# Antibody Fv design against the endoribonuclease YbeY

The target was YbeY, a bacterial endoribonuclease involved in the maturation of ribosomal RNA.

Target sequence: MKVWLNQRQRGRRVSKKLVTSVLRRVFESENRDGEISILFLDDNGILKLNRKYRGIERPTDVLSFALNQGDFPDPQPEMWGDIVISVETAARQAVEAGDSFEDEITRLLVHGALHLLGYDHERSKKDAARMRRMEWKIISSMEKD

Starting antibody Fv, heavy and light variable domains: VH: QVQLQESGAEVMKPGASVKISCKATGYIHFPYIMEWVKQRPGHGLEWIGEIIPAFEDTYYNEKFKGKATFTADTSSNTAYMQLSSLTSEDSAVYYCARILDEIFYWGQGTTLTVSS VL: DIELTQSPATLSVTPGDSVSLSCRASQSISDYLHWYQQKSHESPRLLIKYASTLESGIPSRFSGSGSGTDFTLSINSVETEDFGMYFCQQAYDLPLTFGGGTKLEIK

A model of the two together, with the target as the first chain:
Amino acid sequence: MKVWLNQRQRGRRVSKKLVTSVLRRVFESENRDGEISILFLDDNGILKLNRKYRGIERPTDVLSFALNQGDFPDPQPEMWGDIVISVETAARQAVEAGDSFEDEITRLLVHGALHLLGYDHERSKKDAARMRRMEWKIISSMEKD
Amino acid sequence: QVQLQESGAEVMKPGASVKISCKATGYIHFPYIMEWVKQRPGHGLEWIGEIIPAFEDTYYNEKFKGKATFTADTSSNTAYMQLSSLTSEDSAVYYCARILDEIFYWGQGTTLTVSS
Amino acid sequence: DIELTQSPATLSVTPGDSVSLSCRASQSISDYLHWYQQKSHESPRLLIKYASTLESGIPSRFSGSGSGTDFTLSINSVETEDFGMYFCQQAYDLPLTFGGGTKLEIK
Repeated sequence: MKVWLNQRQRGRRVSKKLVTSVLRRVFESENRDGEISILFLDDNGILKLNRKYRGIERPTDVLSFALNQGDFPDPQPEMWGDIVISVETAARQAVEAGDSFEDEITRLLVHGALHLLGYDHERSKKDAARMRRMEWKIISSMEKD
Repeated sequence: QVQLQESGAEVMKPGASVKISCKATGYIHFPYIMEWVKQRPGHGLEWIGEIIPAFEDTYYNEKFKGKATFTADTSSNTAYMQLSSLTSEDSAVYYCARILDEIFYWGQGTTLTVSS
Repeated sequence: DIELTQSPATLSVTPGDSVSLSCRASQSISDYLHWYQQKSHESPRLLIKYASTLESGIPSRFSGSGSGTDFTLSINSVETEDFGMYFCQQAYDLPLTFGGGTKLEIK
């Protein structure tokens, strides 16, 4: 699993070791391999992307840009796509949930990676439930390690 | 790996504009970030700014606002820096660099000479 | 912005000498510091990443140490190919900044 990481937020850095370990766990659980890129931003940075690519005039916690989409996706593409995360939103969500910042980053990475793998939480209640179950399964597996 | 090839040396007159190119070859992915750095003898390395080519999102050092303008052509994987209203102070080597894990990976540099 | 102060500005040595180059940050940057070498008419080359990790292909006579605000690049038994400029770069916060450099020259 090749992970490309860039950070453009002010202040707090996110460990590349954390990012890599989380993404490896997600892709191993799905019996997949390949390359993925991660970009950390602040709220203003991710707002620009959310506006440009989703038409939504507000920050969000995570965006995914999947390269492996369509009716017949490649089961093992070389490059899966990109995950973009607001560290400012992640920090606020961690406080609200009573979790560590690293726990919230982990949750967002798992969520973004499952989107790159073809999971969809917006199409139906059934798809959303399936994605949440997989998120919980993967996160729980890392906590037992 | 990504390799960076800058345009060749330029000799310009004061008041002119110049456009320096930086072509990336090899594997390029969506959040690719291109940095621009100026180096003059006795002034070290000066960060000019950056562009994320996929978004055309730019950030400039205040010192270079109005002097430098970044653009990119994602179809050719080429980033550009235009320098305007050239003076002798603009004579320098200009580097493009990609940034990965907050480490600069440098092109070969473009020498600009502004003759007085 | 985080300022990086390198000292000395120039270091004159004979091949075979061992030397240390200093980089001091204006605030704590943990170990988010990189060292580059730049020879005459060349682009910078990464030597040390994250204060102390030697880049692949760099000779073992180079080493880095420090954390927080004070960092050192050491060259054990300088060779003639080592003369040139040395820069530190902080990777802790934006904008990313460089030290003023240390010129290593033959005595």

The site lay across a set of target strands carrying Trp4, Asn6, Ser37, Leu39, Phe65 and Asp82. Around them were helices bearing Lys16, Lys48, Leu49 and Tyr53, and loops bearing Arg8, Arg13, Leu67 and Met79. Residues called heavy or light belong to the antibody, and all others to the target. Numbering runs sequentially along each chain and follows no antibody scheme.

Every structure and every effect on binding described here was predicted by computer, not measured. Each variant was a single swap made on the running best and compared with it.

Variant 1. With heavy E35Q in CDR-H1, predicted affinity fell far below that of the running best, then the starting design. Heavy Glu35 had formed a salt bridge with target Arg8, and with glutamine in its place the antibody could not be positioned reliably on the target. Glutamine has nearly the shape of glutamate but no charge, which suggested that the charge was what Arg8 needed. The swap was dropped.

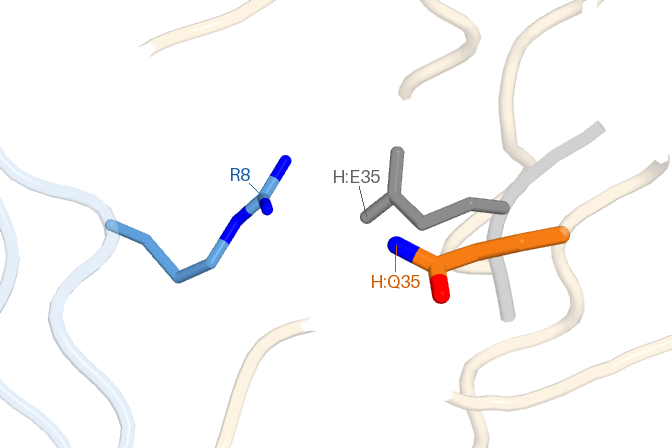
Heavy E35Q beside target Arg8, with the old side chain in gray, the new one in orange and the target in blue. Each close-up shows one of several predicted models, with close polar atoms joined by dashes; some don't hold up in repeat predictions, and the text doesn't count them.

Variant 2. Compared with the running best, the binder carrying heavy I99N in CDR-H3 showed a predicted gain in affinity. Heavy Ile99 had rested against target Arg8, whereas the asparagine hydrogen-bonded to target Asn6. Heavy Glu102 also gained a hydrogen bond to Asn6, although heavy Asp101 lost its backbone-to-backbone bond with target Leu5. An amide can both donate and accept hydrogen bonds, so it probably suited this polar spot better than a hydrocarbon did. This variant became the running best.

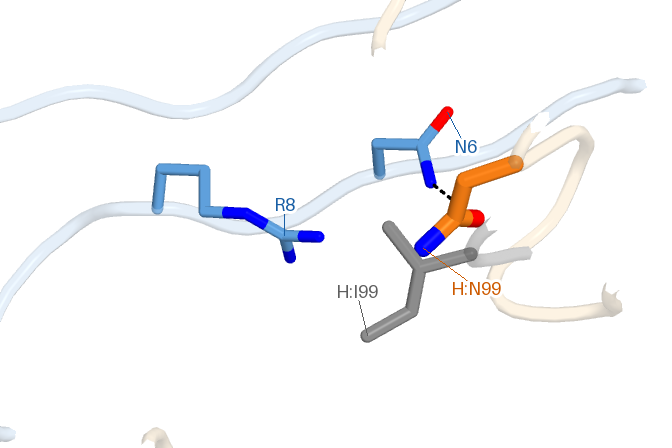
Heavy I99N with target Asn6 and Arg8.

Variant 3. Heavy E102M in CDR-H3 made predicted binding much weaker. Heavy Glu102 had lain against target Asn6 and hydrogen-bonded to it, bonded to the backbone of Gln7, and formed a salt bridge with Arg8. The methionine version gave no trustworthy model of the complex. Methionine is similarly long but uncharged and poor at hydrogen bonding, so it presumably could not replace the carboxylate in this network. The glutamate stayed.

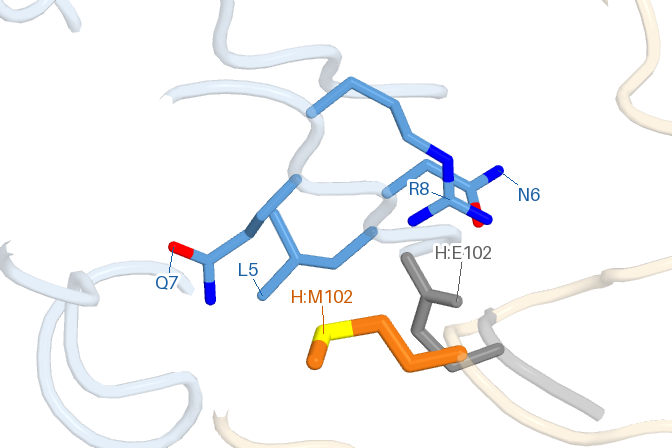
Heavy E102M with target Leu5, Asn6, Gln7 and Arg8.

Variant 4. According to the prediction, heavy D101R in CDR-H3 made the binder far worse at holding the target. Heavy Asp101 had touched target Trp4, hydrogen-bonded to the backbone of Leu5 and paired with the positive charge of Lys16. With arginine, the placement of the antibody became too uncertain to read contacts from. Reversing the charge near a lysine would be expected to turn attraction into repulsion, and the longer side chain may also have lacked room. The swap was not kept.

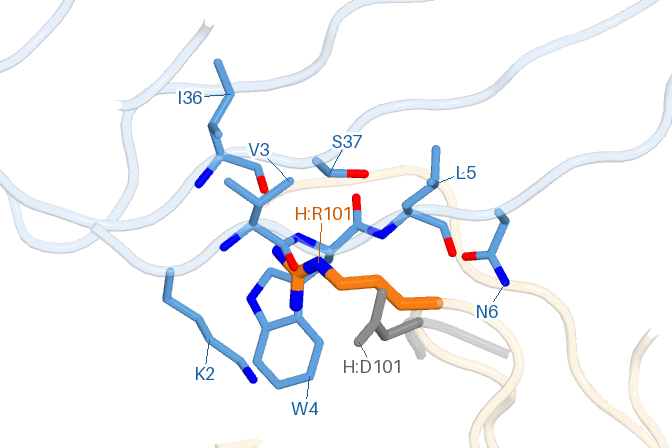
Heavy D101R laid onto the earlier design's pose, with target residues including Trp4, Leu5, Asn6 and Ser37.

Variant 5. Heavy F30I in CDR-H1 rendered the modelled binder stickier toward the target. Heavy Phe30 had sat against the rings of target Tyr53 and Phe65. Isoleucine kept those contacts and added a hydrogen bond from its own backbone to target Asp82. Elsewhere, heavy His29 settled against Asp82 and heavy Phe55 against target Gly45. A smaller hydrophobic side chain may have let the loop approach Asp82 while still covering the aromatic patch. The swap joined heavy I99N in the running best.

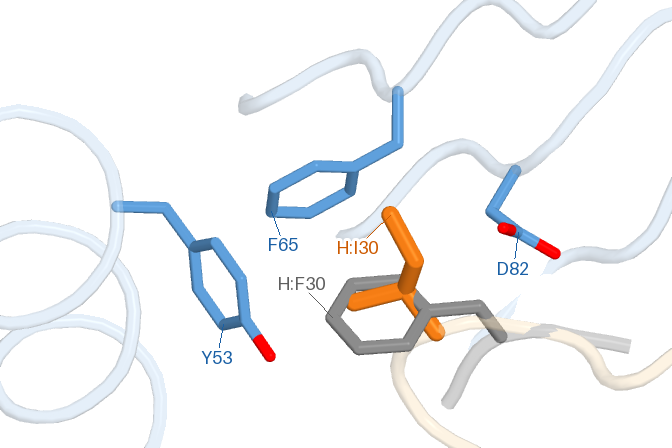
Heavy F30I with target Tyr53, Phe65 and Asp82.

Variant 6. With heavy Y27E in CDR-H1, computed affinity decreased relative to the running best. Heavy Tyr27 had covered target Leu67 and Met79, while the glutamate made no lasting contact and the antibody shifted on the target. Heavy His29 lost its hydrogen bonds to target Ser37 and Asp82. New contacts appeared, including heavy Ile30 with target Trp4 and light Tyr32 with target Gln7, but evidently did not compensate. A charged group is a poor partner for leucine and methionine, and the ring had probably helped to anchor the loop. The tyrosine was retained.

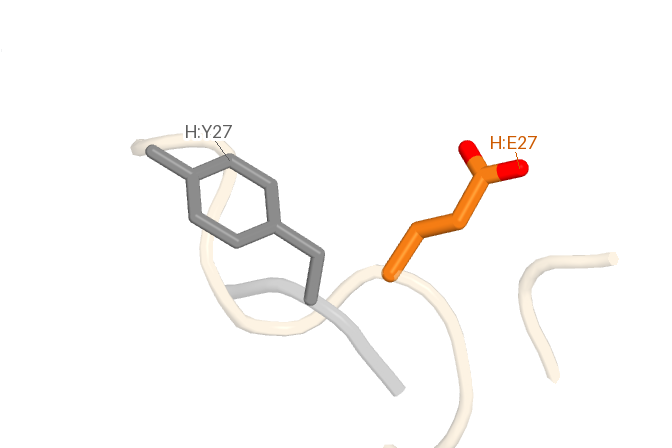
Heavy Y27E, with the old binder laid onto the new pose and no target residue close enough to be drawn.

Variant 7. The binder carrying heavy I30W showed a predicted loss of affinity against the running best. Tryptophan still met target Tyr53 and Phe65, but the backbone hydrogen bond to Asp82 disappeared. Heavy His29 gave up its bonds to target Ser37 and Asp82 and engaged Trp4 instead. Phenylalanine, isoleucine and tryptophan had all reached the same aromatic patch, yet only isoleucine came with the backbone bond. A bulky ring therefore seemed to hold the loop away from Asp82. Isoleucine remained.

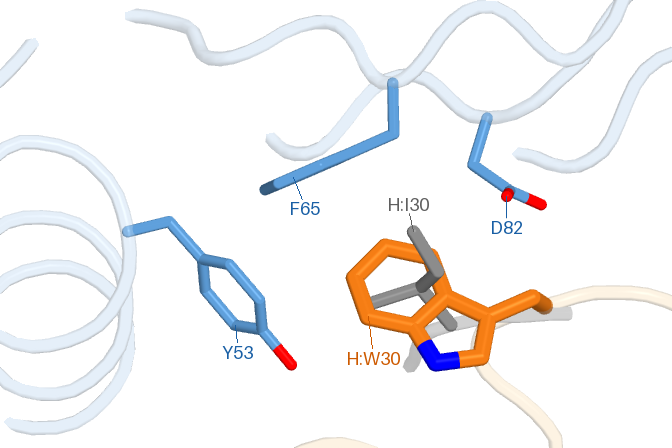
Heavy I30W with target Tyr53, Phe65 and Asp82.

Variant 8. Heavy N99A made binding much weaker in the model. Alanine reached target Asn6 only through its backbone, and the side-chain hydrogen bond of heavy Glu102 to Asn6 likewise gave way to a backbone one. Heavy Asp101 moved against target Lys16, but heavy His29 lost its bond to target Ser37 and light Tyr32 left target Arg13. Since asparagine had outperformed both the larger isoleucine and the smaller alanine, its advantage probably came from the amide and not merely from making room. The swap was discarded.

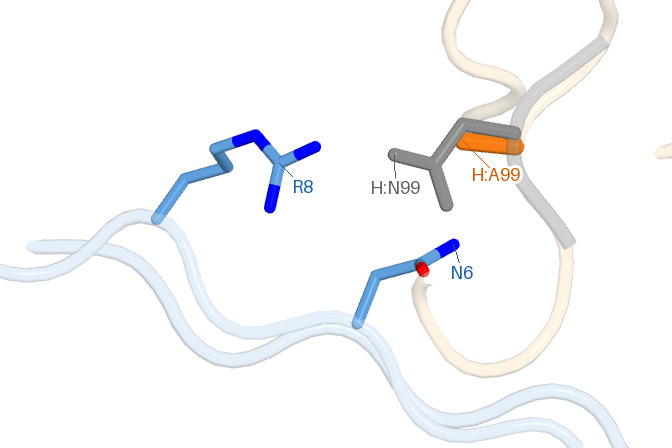
Heavy N99A with target Asn6 and Arg8.

Variant 9. Light Y32R in CDR-L1 was predicted to leave the binder far worse at holding the target. Light Tyr32 had leaned on target Arg13, and the swap put another positive charge close to that residue. Heavy Glu102 also lost its hold on target Asn6 and the backbone of Gln7. An aromatic ring is a good neighbour for arginine, so replacing it with a like charge likely caused repulsion and unsettled CDR-H3 as well. The running best did not change.

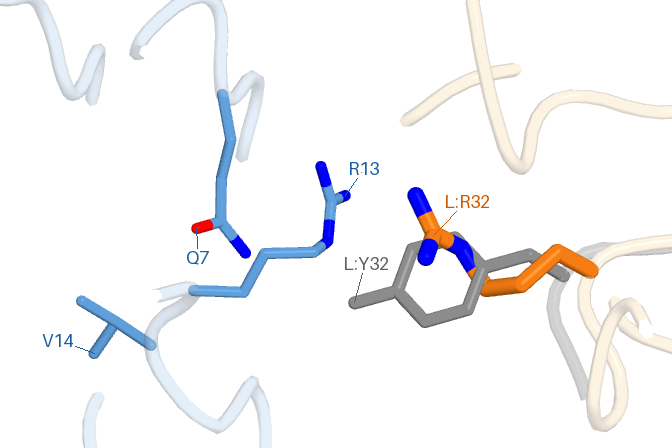
Light Y32R with target Gln7, Arg13 and Val14.

Variant 10. Heavy P31T in CDR-H1 rendered the binder stickier toward the target, by prediction. Heavy Pro31 had been in contact with target Leu39, Asp82 and Val84. Threonine let go of Val84, stayed against Leu39 and Asp82, and hydrogen-bonded to Asp82 through both backbone and side chain. Proline has neither a backbone NH nor a hydroxyl to offer a carboxylate. The new bonds apparently outweighed the loss of those between heavy His29 and Asp82, and of the contact between heavy Ile30 and target Tyr53. The swap was carried forward with heavy I99N and F30I.

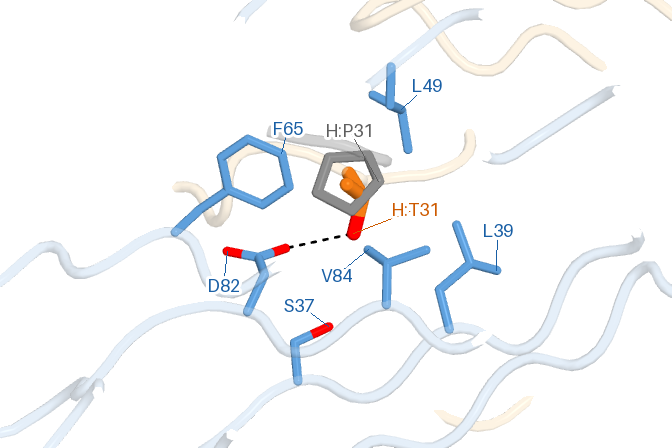
Heavy P31T with target Ser37, Leu39, Leu49, Phe65, Asp82 and Val84.

Variant 11. With heavy E56D in CDR-H2, predicted affinity roughly matched the running best. Neither the glutamate nor the aspartate made persistent contact with the target. Shortening such a side chain while preserving its charge would be expected to matter little. The swap was not adopted.

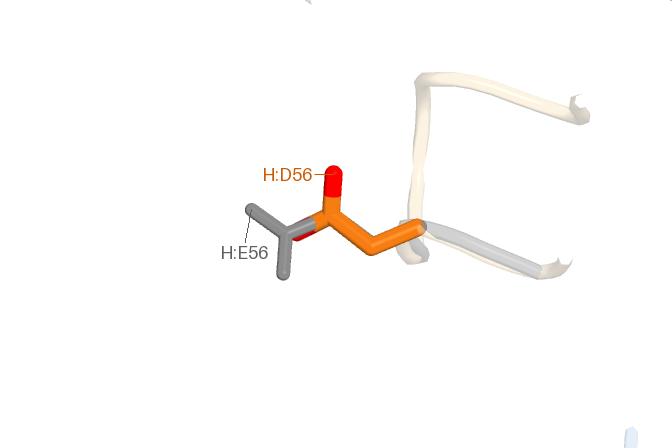
Heavy E56D, with no target residue near enough to be drawn.

Variant 12. Next to the running best, the binder carrying light A91V in CDR-L3 showed essentially no change in computed affinity. Neither alanine nor valine engaged the target steadily. Heavy Glu102 lost its hydrogen bond to the backbone of target Gln7, which hinted that this particular bond was dispensable. The alanine was left in place.

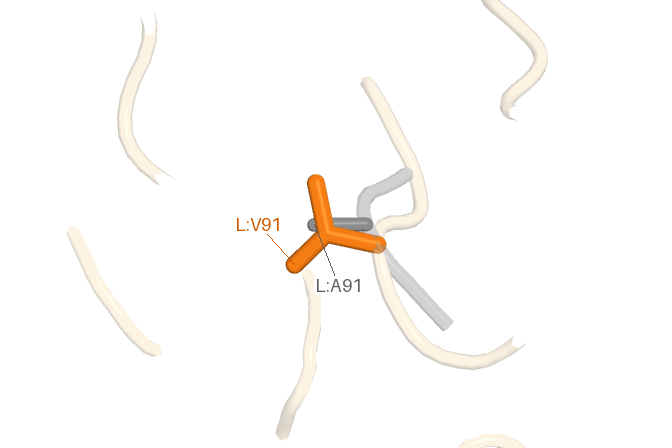
Light A91V, with no target residue within drawing range.

Variant 13. Light L96D in CDR-L3 made predicted binding weaker. The position had no stable contact with the target before or after, and the only other change was that heavy Ile30 came to touch target Asp82. The contacts did not explain the result. This part of CDR-L3 commonly lies against the heavy domain, so a charge there might have disturbed the pairing of the chains. The leucine was kept.

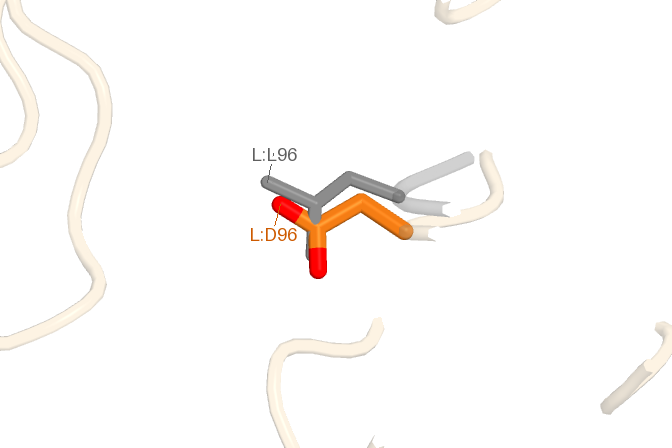
Light L96D, with no target residue close enough to be shown.

Variant 14. According to the prediction, light Y50F in CDR-L2 made the binder about as good at holding the target as before. Light Tyr50 had only grazed target Lys16, and phenylalanine had no consistent contact. The hydroxyl therefore seemed to contribute little. The swap was not taken up.

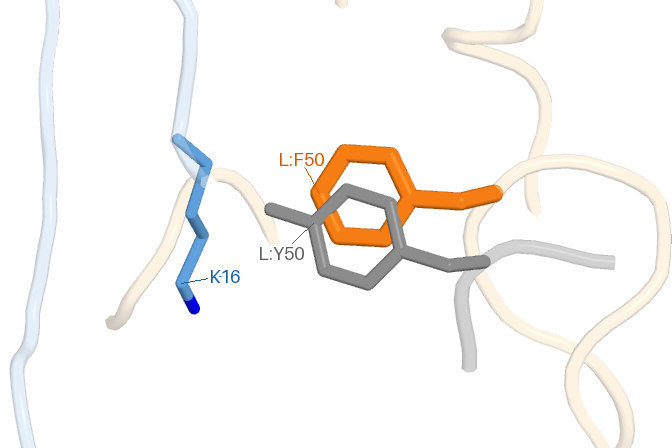
Light Y50F with target Lys16.

The best design overall was variant 10, which carried heavy F30I, P31T and I99N with the light chain unchanged. It was predicted to bind far better than the starting design, and its interface was modelled with confidence.

Final design: VH: QVQLQESGAEVMKPGASVKISCKATGYIHITYIMEWVKQRPGHGLEWIGEIIPAFEDTYYNEKFKGKATFTADTSSNTAYMQLSSLTSEDSAVYYCARNLDEIFYWGQGTTLTVSS VL: DIELTQSPATLSVTPGDSVSLSCRASQSISDYLHWYQQKSHESPRLLIKYASTLESGIPSRFSGSGSGTDFTLSINSVETEDFGMYFCQQAYDLPLTFGGGTKLEIK

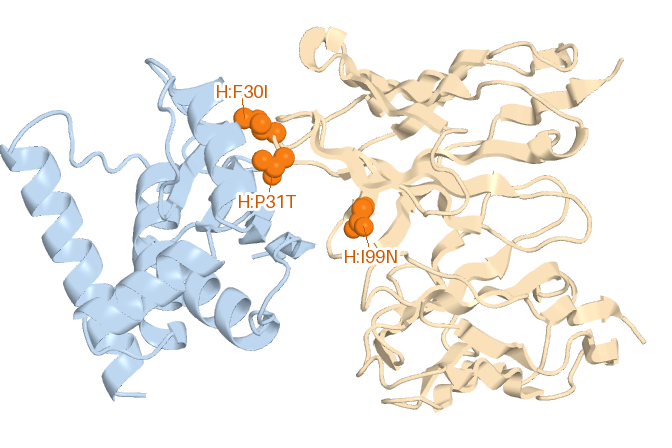
The whole final complex, with the target in pale blue, the binder in pale orange and the side chains that differ from the start as orange spheres.

The predictions favored a binder that met the target's basic residues with acids. Heavy Glu35 and Glu102 paired with target Arg8, and heavy Asp101 with Lys16, and replacing any of them was very costly. Heavy Glu50 at target Arg8 and heavy Asp57 at Lys48 fitted the same pattern but were never varied. Target Asn6 was best served by a side-chain amide at heavy 99, and target Arg13 by the neutral ring of light Tyr32.

In CDR-H1, the predictions favored an aromatic residue at heavy 27 over target Leu67 and Met79, a compact hydrophobic residue at heavy 30 against Phe65, and a small hydrogen-bond donor at heavy 31 for Asp82. They disfavored positive charge facing target Arg13 or Lys16, negative charge at heavy 27 or light 96, and large rings at heavy 30. Conservative swaps at the edge of the interface, at heavy 56, light 50 and light 91, made little predicted difference.